Target, the SMI1/KNR4 family protein SUKH-1 from Weeksellaceae: MTVEYLKIFLKYPRIDEDINKGVPEKEIELLEQAYNNSKPFPKVLKELIFLAGNYCFAVDYSIYDSPFEMQDQERLELLELHKLIIPRPFFFICLASYGLPLFIFLDEGDNPSLNQLEENPIPEKYFRRVNGTLPELIKLRISNHLKGFSMF

Starting design, a 90-residue minibinder: MSEEEARREAKARVKRLMKRMLADPEVRAYRAAHPGIRSIKEVFLRFFIEHRGAGNFSEEEIRAFAEIFRQLPNPRGRRLRALAERLLRQ

Predicted starting complex, target first:
Amino acid sequence: MTVEYLKIFLKYPRIDEDINKGVPEKEIELLEQAYNNSKPFPKVLKELIFLAGNYCFAVDYSIYDSPFEMQDQERLELLELHKLIIPRPFFFICLASYGLPLFIFLDEGDNPSLNQLEENPIPEKYFRRVNGTLPELIKLRISNHLKGFSMF
Amino acid sequence: MSEEEARREAKARVKRLMKRMLADPEVRAYRAAHPGIRSIKEVFLRFFIEHRGAGNFSEEEIRAFAEIFRQLPNPRGRRLRALAERLLRQ
């Protein structure tokens, strides 16, 4: 796979003992079937999954053991707690520092902006745009670590 | 119930606890008094270590919270695991 957006993970495939763990391209196709009606993911998301889909040191999964556990459980919460069906293809990326999910829409090109789920989401207003993209977030978190600060 | 199911339910309870902690006046005051602590999860653990009897948090909730962070499987949680272990030993 040619890496275009997440080249920072080629430079930093690990931080100390914390190593990104990727997913094979064949398994990414299964995720596209499950979450995007077999349409290709945005290129940045394909890269994230390929390079760090099983574990990413720069993405906060909060209380979850894995990004896929986070994905499944946060989707379940939308249905069961909030009674909400998001009418577009989307993918949770991580939790923000105060615990609300960050996600992207899968129909907004190859490097879409991040969105934050509202605390009490309803069909008329369930998200807000975040000023930034996934590569920018990852670069910021790695930069913070190199300066001696916590990533999250 | 199975061990996996019990752990999933424990995570759900801790998630709700974290939302309550974000709103708690004493936790907010603690966070404001410690601007050098950048991680909200570290704020929560340190708050419980220093103020275990304060606020509206039961001993069972505090220990369940600490146990989730003690069990995180990845190295990025090393500092949080150390704080959680300290909290559980009190």

The site was made mostly of loops, with acidic side chains scattered around the hydrophobic I63 and aromatics such as Y55, Y98 and F152. The binder's helix 1 presented basic residues to target D65, E69, E74 and E77, while the loop before helix 5 lay near target D18 and Y55. All structures and binding effects here were computed, not measured. Each trial modified the best design so far, called the parent.

## Trial 1

V14L and K15W, both in helix 1, made predicted affinity much lower. In the parent, V14 grazed target I63 and K15 formed salt bridges with target E74 and E77. The variant could not be placed reliably. Lost charge pairing was a plausible cause, although the substitutions were not separated.

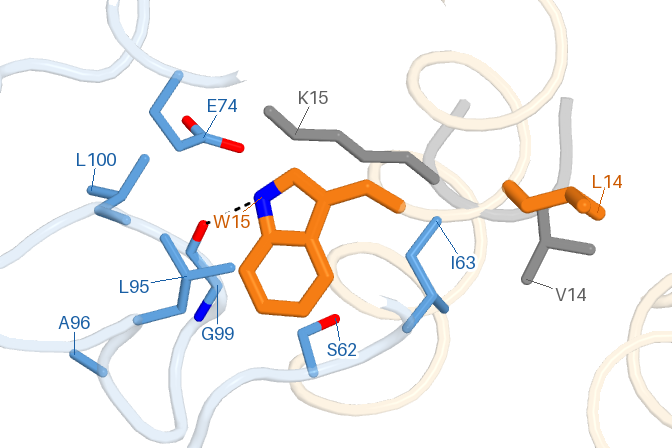
V14L and K15W near target I63, E74 and L100, with old side chains gray, new ones orange and target residues blue. In every panel, a dashed line is a polar contact in that particular model; the text counts only contacts that most of the models share.

## Trial 2

With K19L in helix 1 and I68E in helix 4, the binder was predicted to bind far more weakly. Position 19 traded a salt bridge with target E77 for packing on target L100, and position 68 lost its contact with target I63. Putting a charge beside that hydrophobic side chain may have been costly.

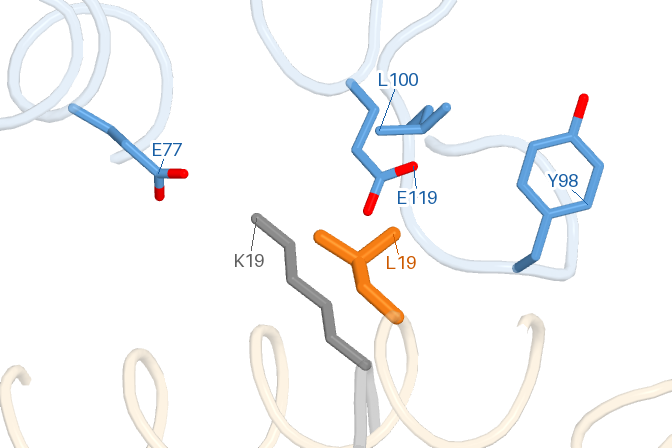
K19L with target E77, Y98, L100 and E119.

## Trial 3

Together, I40L in helix 3 and R78M in helix 5 were predicted to be neutral, and the parent was retained. L40 reached target Y98 as well as S97, while M78 gave up the salt bridge to target E17. The effects may have cancelled, or both may have been small.

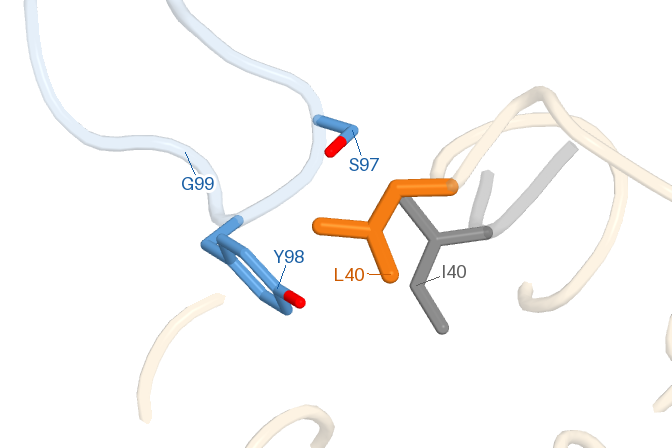
I40L beside target S97, Y98 and G99.

## Trial 4

The variant carrying E26A in helix 2 and R89E in helix 5 outperformed the parent in silico and replaced it. Neither position touched the target consistently, before or after, and binder R76 lost a backbone hydrogen bond to target D18. The contacts did not explain the gain.

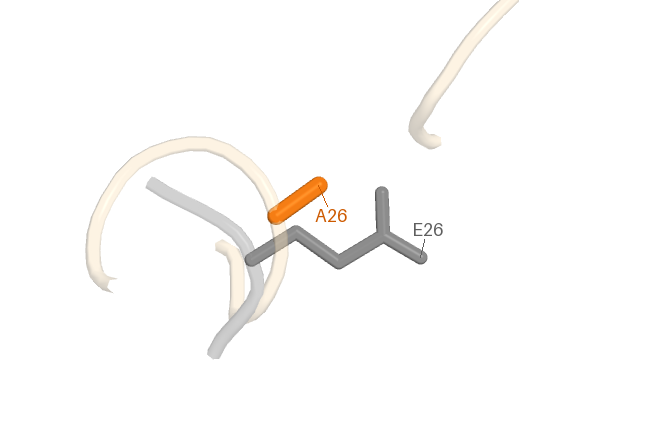
E26A, with no target residue close enough to draw.

## Trial 5

L72F, in the loop after helix 4, had a strongly negative predicted effect. Leucine had only brushed target residues S62 to D65, whereas phenylalanine packed against S62 and I63. Closer contact was no advantage, perhaps because the rigid ring was too bulky for this spot.

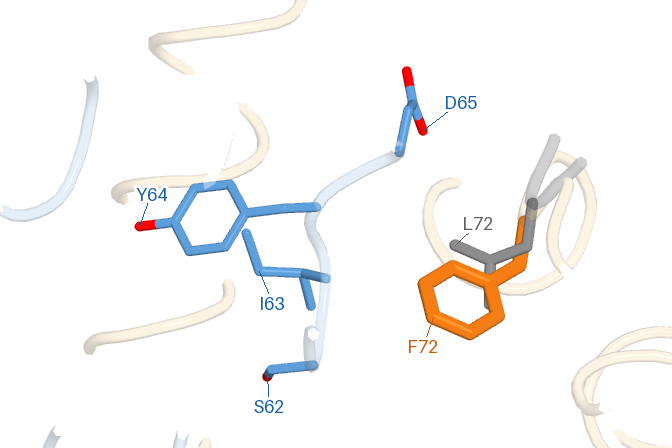
L72F against target S62, I63, Y64 and D65.

## Trial 6

Combining R8E in helix 1 with the loop substitution R76M lowered predicted affinity. R8 had rested on target Q73, while E8 sat near target E69, where like charges probably repelled. M76 still packed on target F152 but could not keep arginine's salt bridge to target D18. The binder also shifted, making individual effects harder to assign.

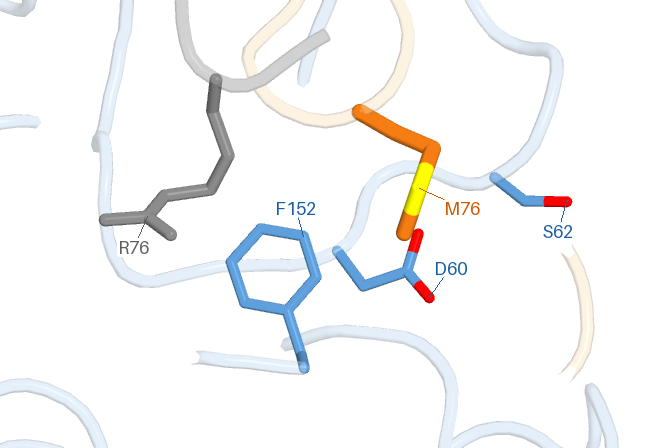
R76M near target D60, S62 and F152, with the old binder laid onto the new pose.

## Trial 7

K11R in helix 1 was predicted to be highly deleterious. Lysine had lain against target I63 while forming salt bridges with target D65 and E69, and with arginine no dependable binding mode emerged. Since the charge was preserved, the shape of lysine's slender chain and compact tip probably mattered too.

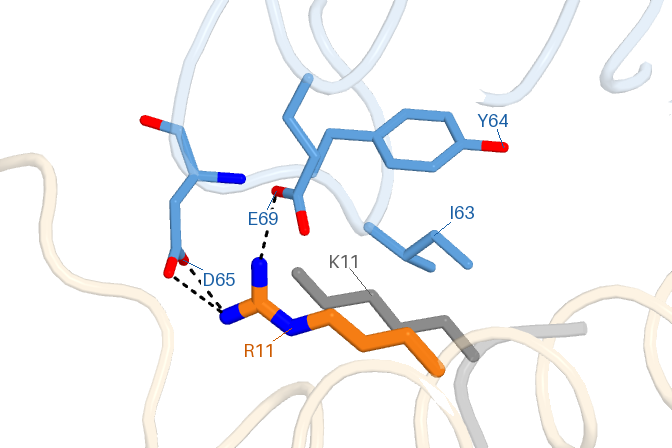
K11R with target I63, Y64, D65 and E69.

## Trial 8

The helix 1 pair R8E and K11Y underperformed by a wide margin in silico. The modelled complex was too uncertain to show new contacts. The parent's residues had engaged target Q73, I63, D65 and E69, and stripping positive charge from this face likely made it a poorer match for the acidic patch.

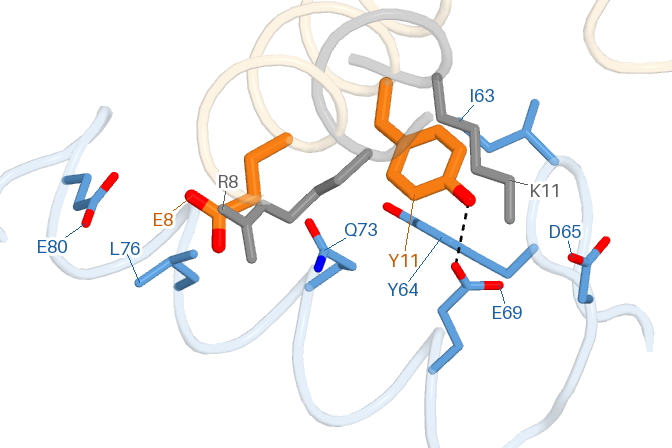
R8E and K11Y near target I63, D65, E69 and Q73.

## Trial 9

A variant with K19W in helix 1 and R76M in the loop was predicted to bind more weakly. The pose changed, with position 19 moving from target Y98 to G99 and L100. M76 only skimmed target Y55 and S62, losing arginine's hold on target D18 and F152. Both variants containing R76M fell behind, which suggested a role for the arginine without isolating it.

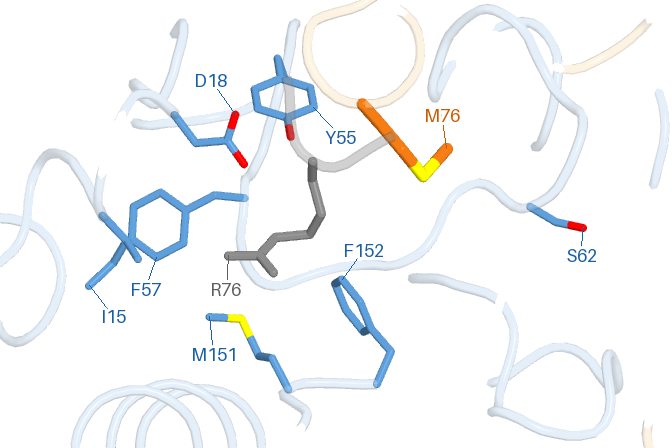
R76M among target D18, Y55, S62 and F152.

## Trial 10

Predicted affinity was far lower with K11W in helix 1, and the binder's position on the target was left unresolved. A bulky, neutral indole could not reproduce lysine's salt bridges to target D65 and E69, a likely reason for the drop.

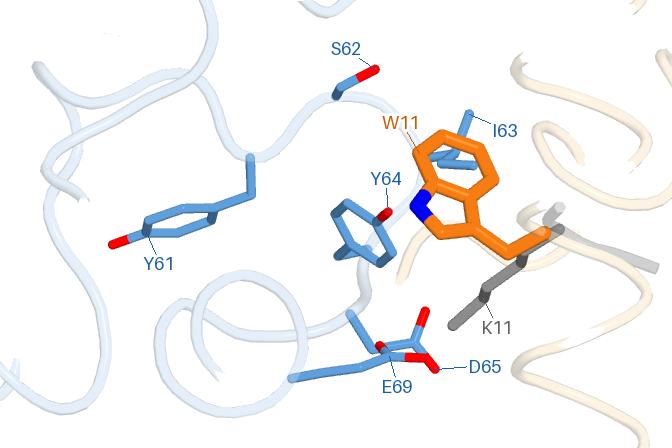
K11W near target I63, D65 and E69, with the variant laid onto the parent's pose.

## Trial 11

The loop substitutions R38K and N74H left predicted affinity about the same and were not kept. H74 stayed against target Y55 and added a hydrogen bond to the backbone of target D65. K38 lost arginine's packing on target F149 and only lightly met target S150, possibly offsetting that addition.

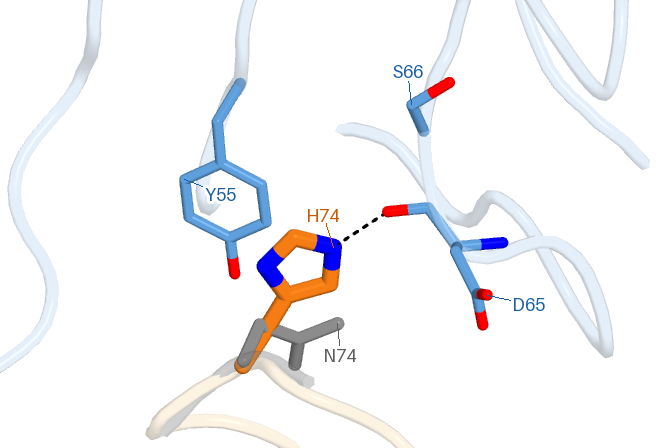
N74H beside target Y55, D65 and S66.

## Trial 12

K15E in helix 1 and R76P in the loop were jointly predicted to be severely deleterious. No reliable arrangement of the complex was found. Glutamate reversed the charge that had paired with target E74 and E77, and proline removed the side chain that had reached target D18 and F152 while constraining the backbone. Either could have been responsible.

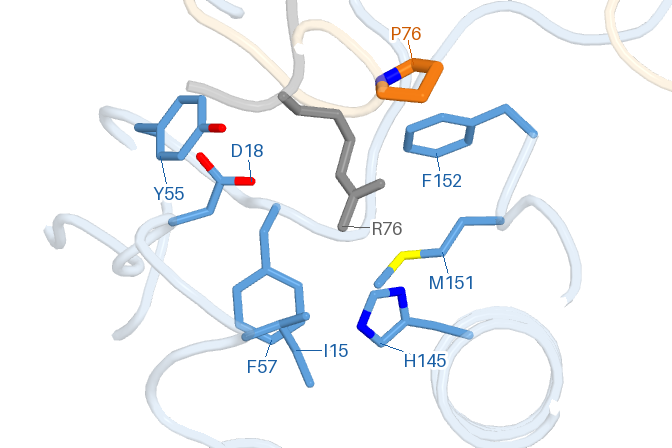
R76P with target D18, Y55, F57 and F152.

## Trial 13

G77Y, in the loop just before helix 5, was predicted to be beneficial and was carried forward. Glycine had made no lasting contact. Tyrosine packed on target S62 and F152 and hydrogen-bonded to target D60 and the S62 backbone, so its ring and hydroxyl apparently suited this mixed surface. Elsewhere, binder L72 settled onto target I63, and binder R78 lost its salt bridge to target E17.

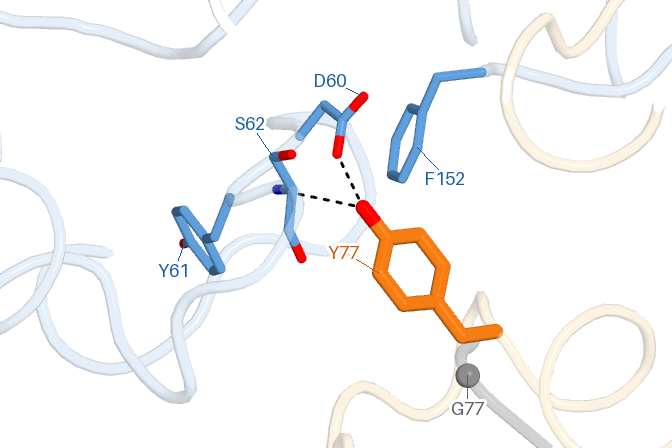
G77Y among target D60, Y61, S62 and F152.

## Trial 14

The predicted effect of K11Y in helix 1 with I40N in helix 3 was strongly negative. Y11 packed on target I63 and Y64 but lacked lysine's salt bridges to target D65 and E69 and its hydrogen bond to the I63 backbone. N40 still touched target S97, making position 11 the likelier cause.

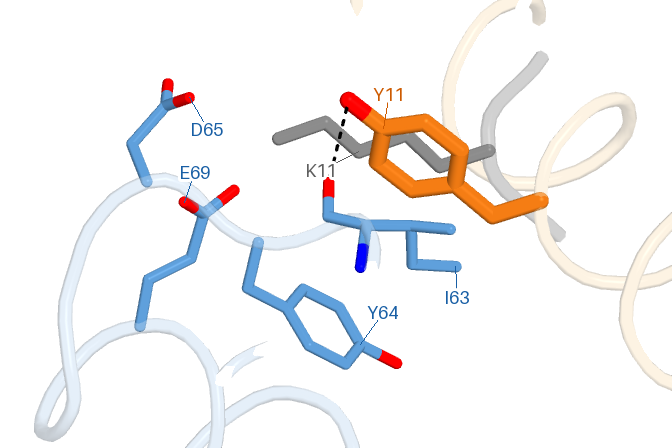
K11Y against target I63, Y64, D65 and E69.

## Trial 15

Repeated on the parent containing Y77, K11W made predicted affinity much lower. In a shifted pose, tryptophan contacted target S62, I63, L95 and G99 and hydrogen-bonded to target E74. This apparently did not compensate for losing lysine's salt bridges. The shift also brought binder E4 near the like charge of target E69.

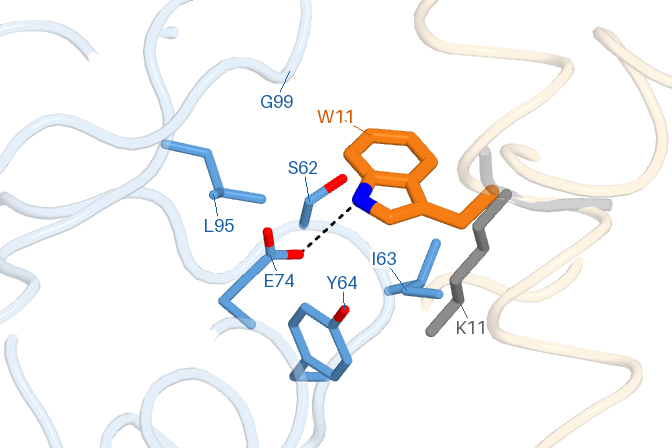
K11W with target S62, I63, E74, L95 and G99, with the old binder laid onto the new pose.

## Trial 16

With K19M in helix 1 and V replacing the loop leucine (L72V), the design was predicted to bind more tightly and became the parent. M19 packed on target E119, which lysine had hardly reached, and V72 kept the contact with target I63. Binder Y77 lost its hydrogen bond to the backbone of target S62. Better packing at 19 or less bulk at 72 could have helped, but neither substitution was tested alone.

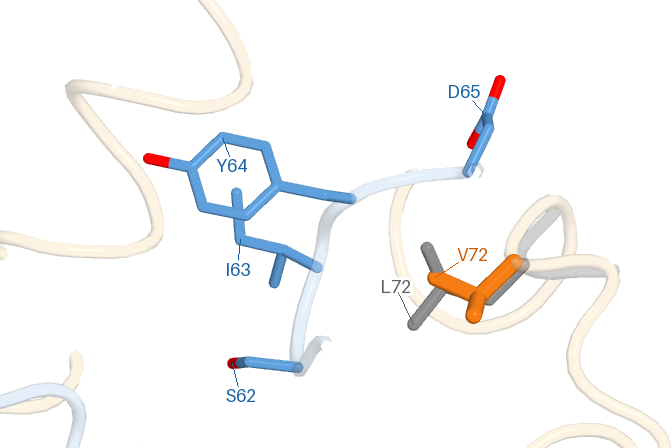
L72V beside target S62, I63, Y64 and D65.

## Trial 17

K11R in helix 1, combined with R38G in a loop, underperformed in silico. R11 kept the contacts with target I63, D65 and E69 and added target Y64, so they revealed no clear defect. G38 lost the packing on target F149, and binder R78 lost a salt bridge to target D18. Those losses may have contributed, although K11R alone had already been unfavorable.

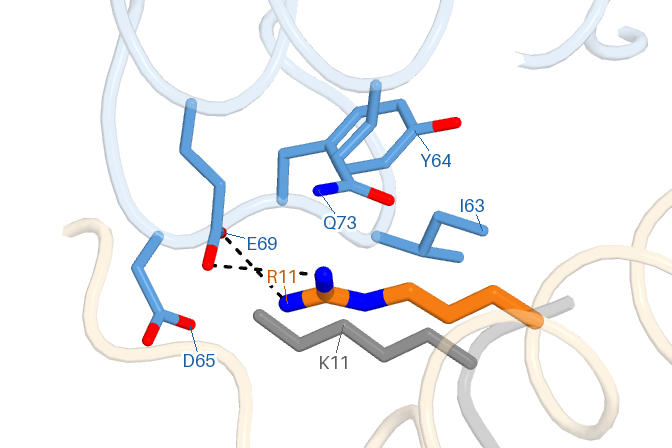
K11R near target I63, Y64, D65, E69 and Q73.

## Final design

The best design came from trial 16: MSEEEARREAKARVKRLMMRMLADPAVRAYRAAHPGIRSIKEVFLRFFIEHRGAGNFSEEEIRAFAEIFRQVPNPRYRRLRALAERLLEQ

It carried K19M, E26A, L72V, G77Y and R89E. Its predicted affinity was much higher than that of the starting design, and its interface was modelled with confidence.

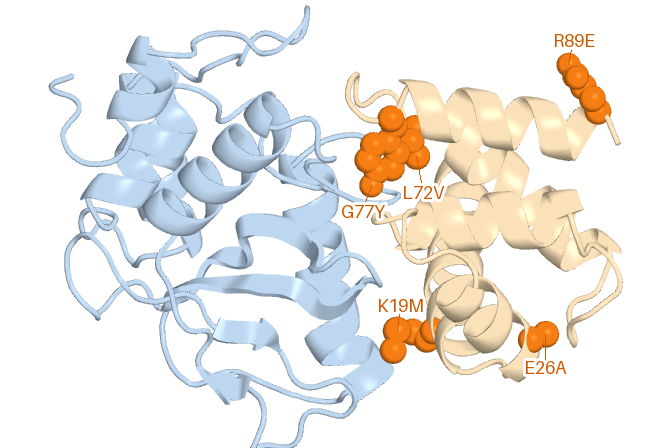
The final complex, with the target pale blue, the binder pale orange and side chains that differ from the start as orange spheres.

## What the predictions favored

The predictions favored a basic face on helix 1, with R7 pairing with target D65, K11 with target D65 and E69, and K15 with target E74 and E77. Position 11 called specifically for lysine. Binder I68, F69 and V72 supplied hydrophobic packing around target I63, with an aliphatic side chain preferred at 72. Binder K41 paired with target D60 but was never varied.

In the loop before helix 5, tyrosine at 77, against target D60, S62 and F152, was the only gain traced to a single substitution. Next to it, R76 paired with target D16 and D18 and lay on target F57 and F152.

The clearest things to avoid were arginine or aromatics at binder position 11 and phenylalanine at 72. Acidic residues at 8, 15 or 68, tryptophan at 15 and replacement of R76 also looked unfavorable in the predictions, though that evidence came only from paired substitutions.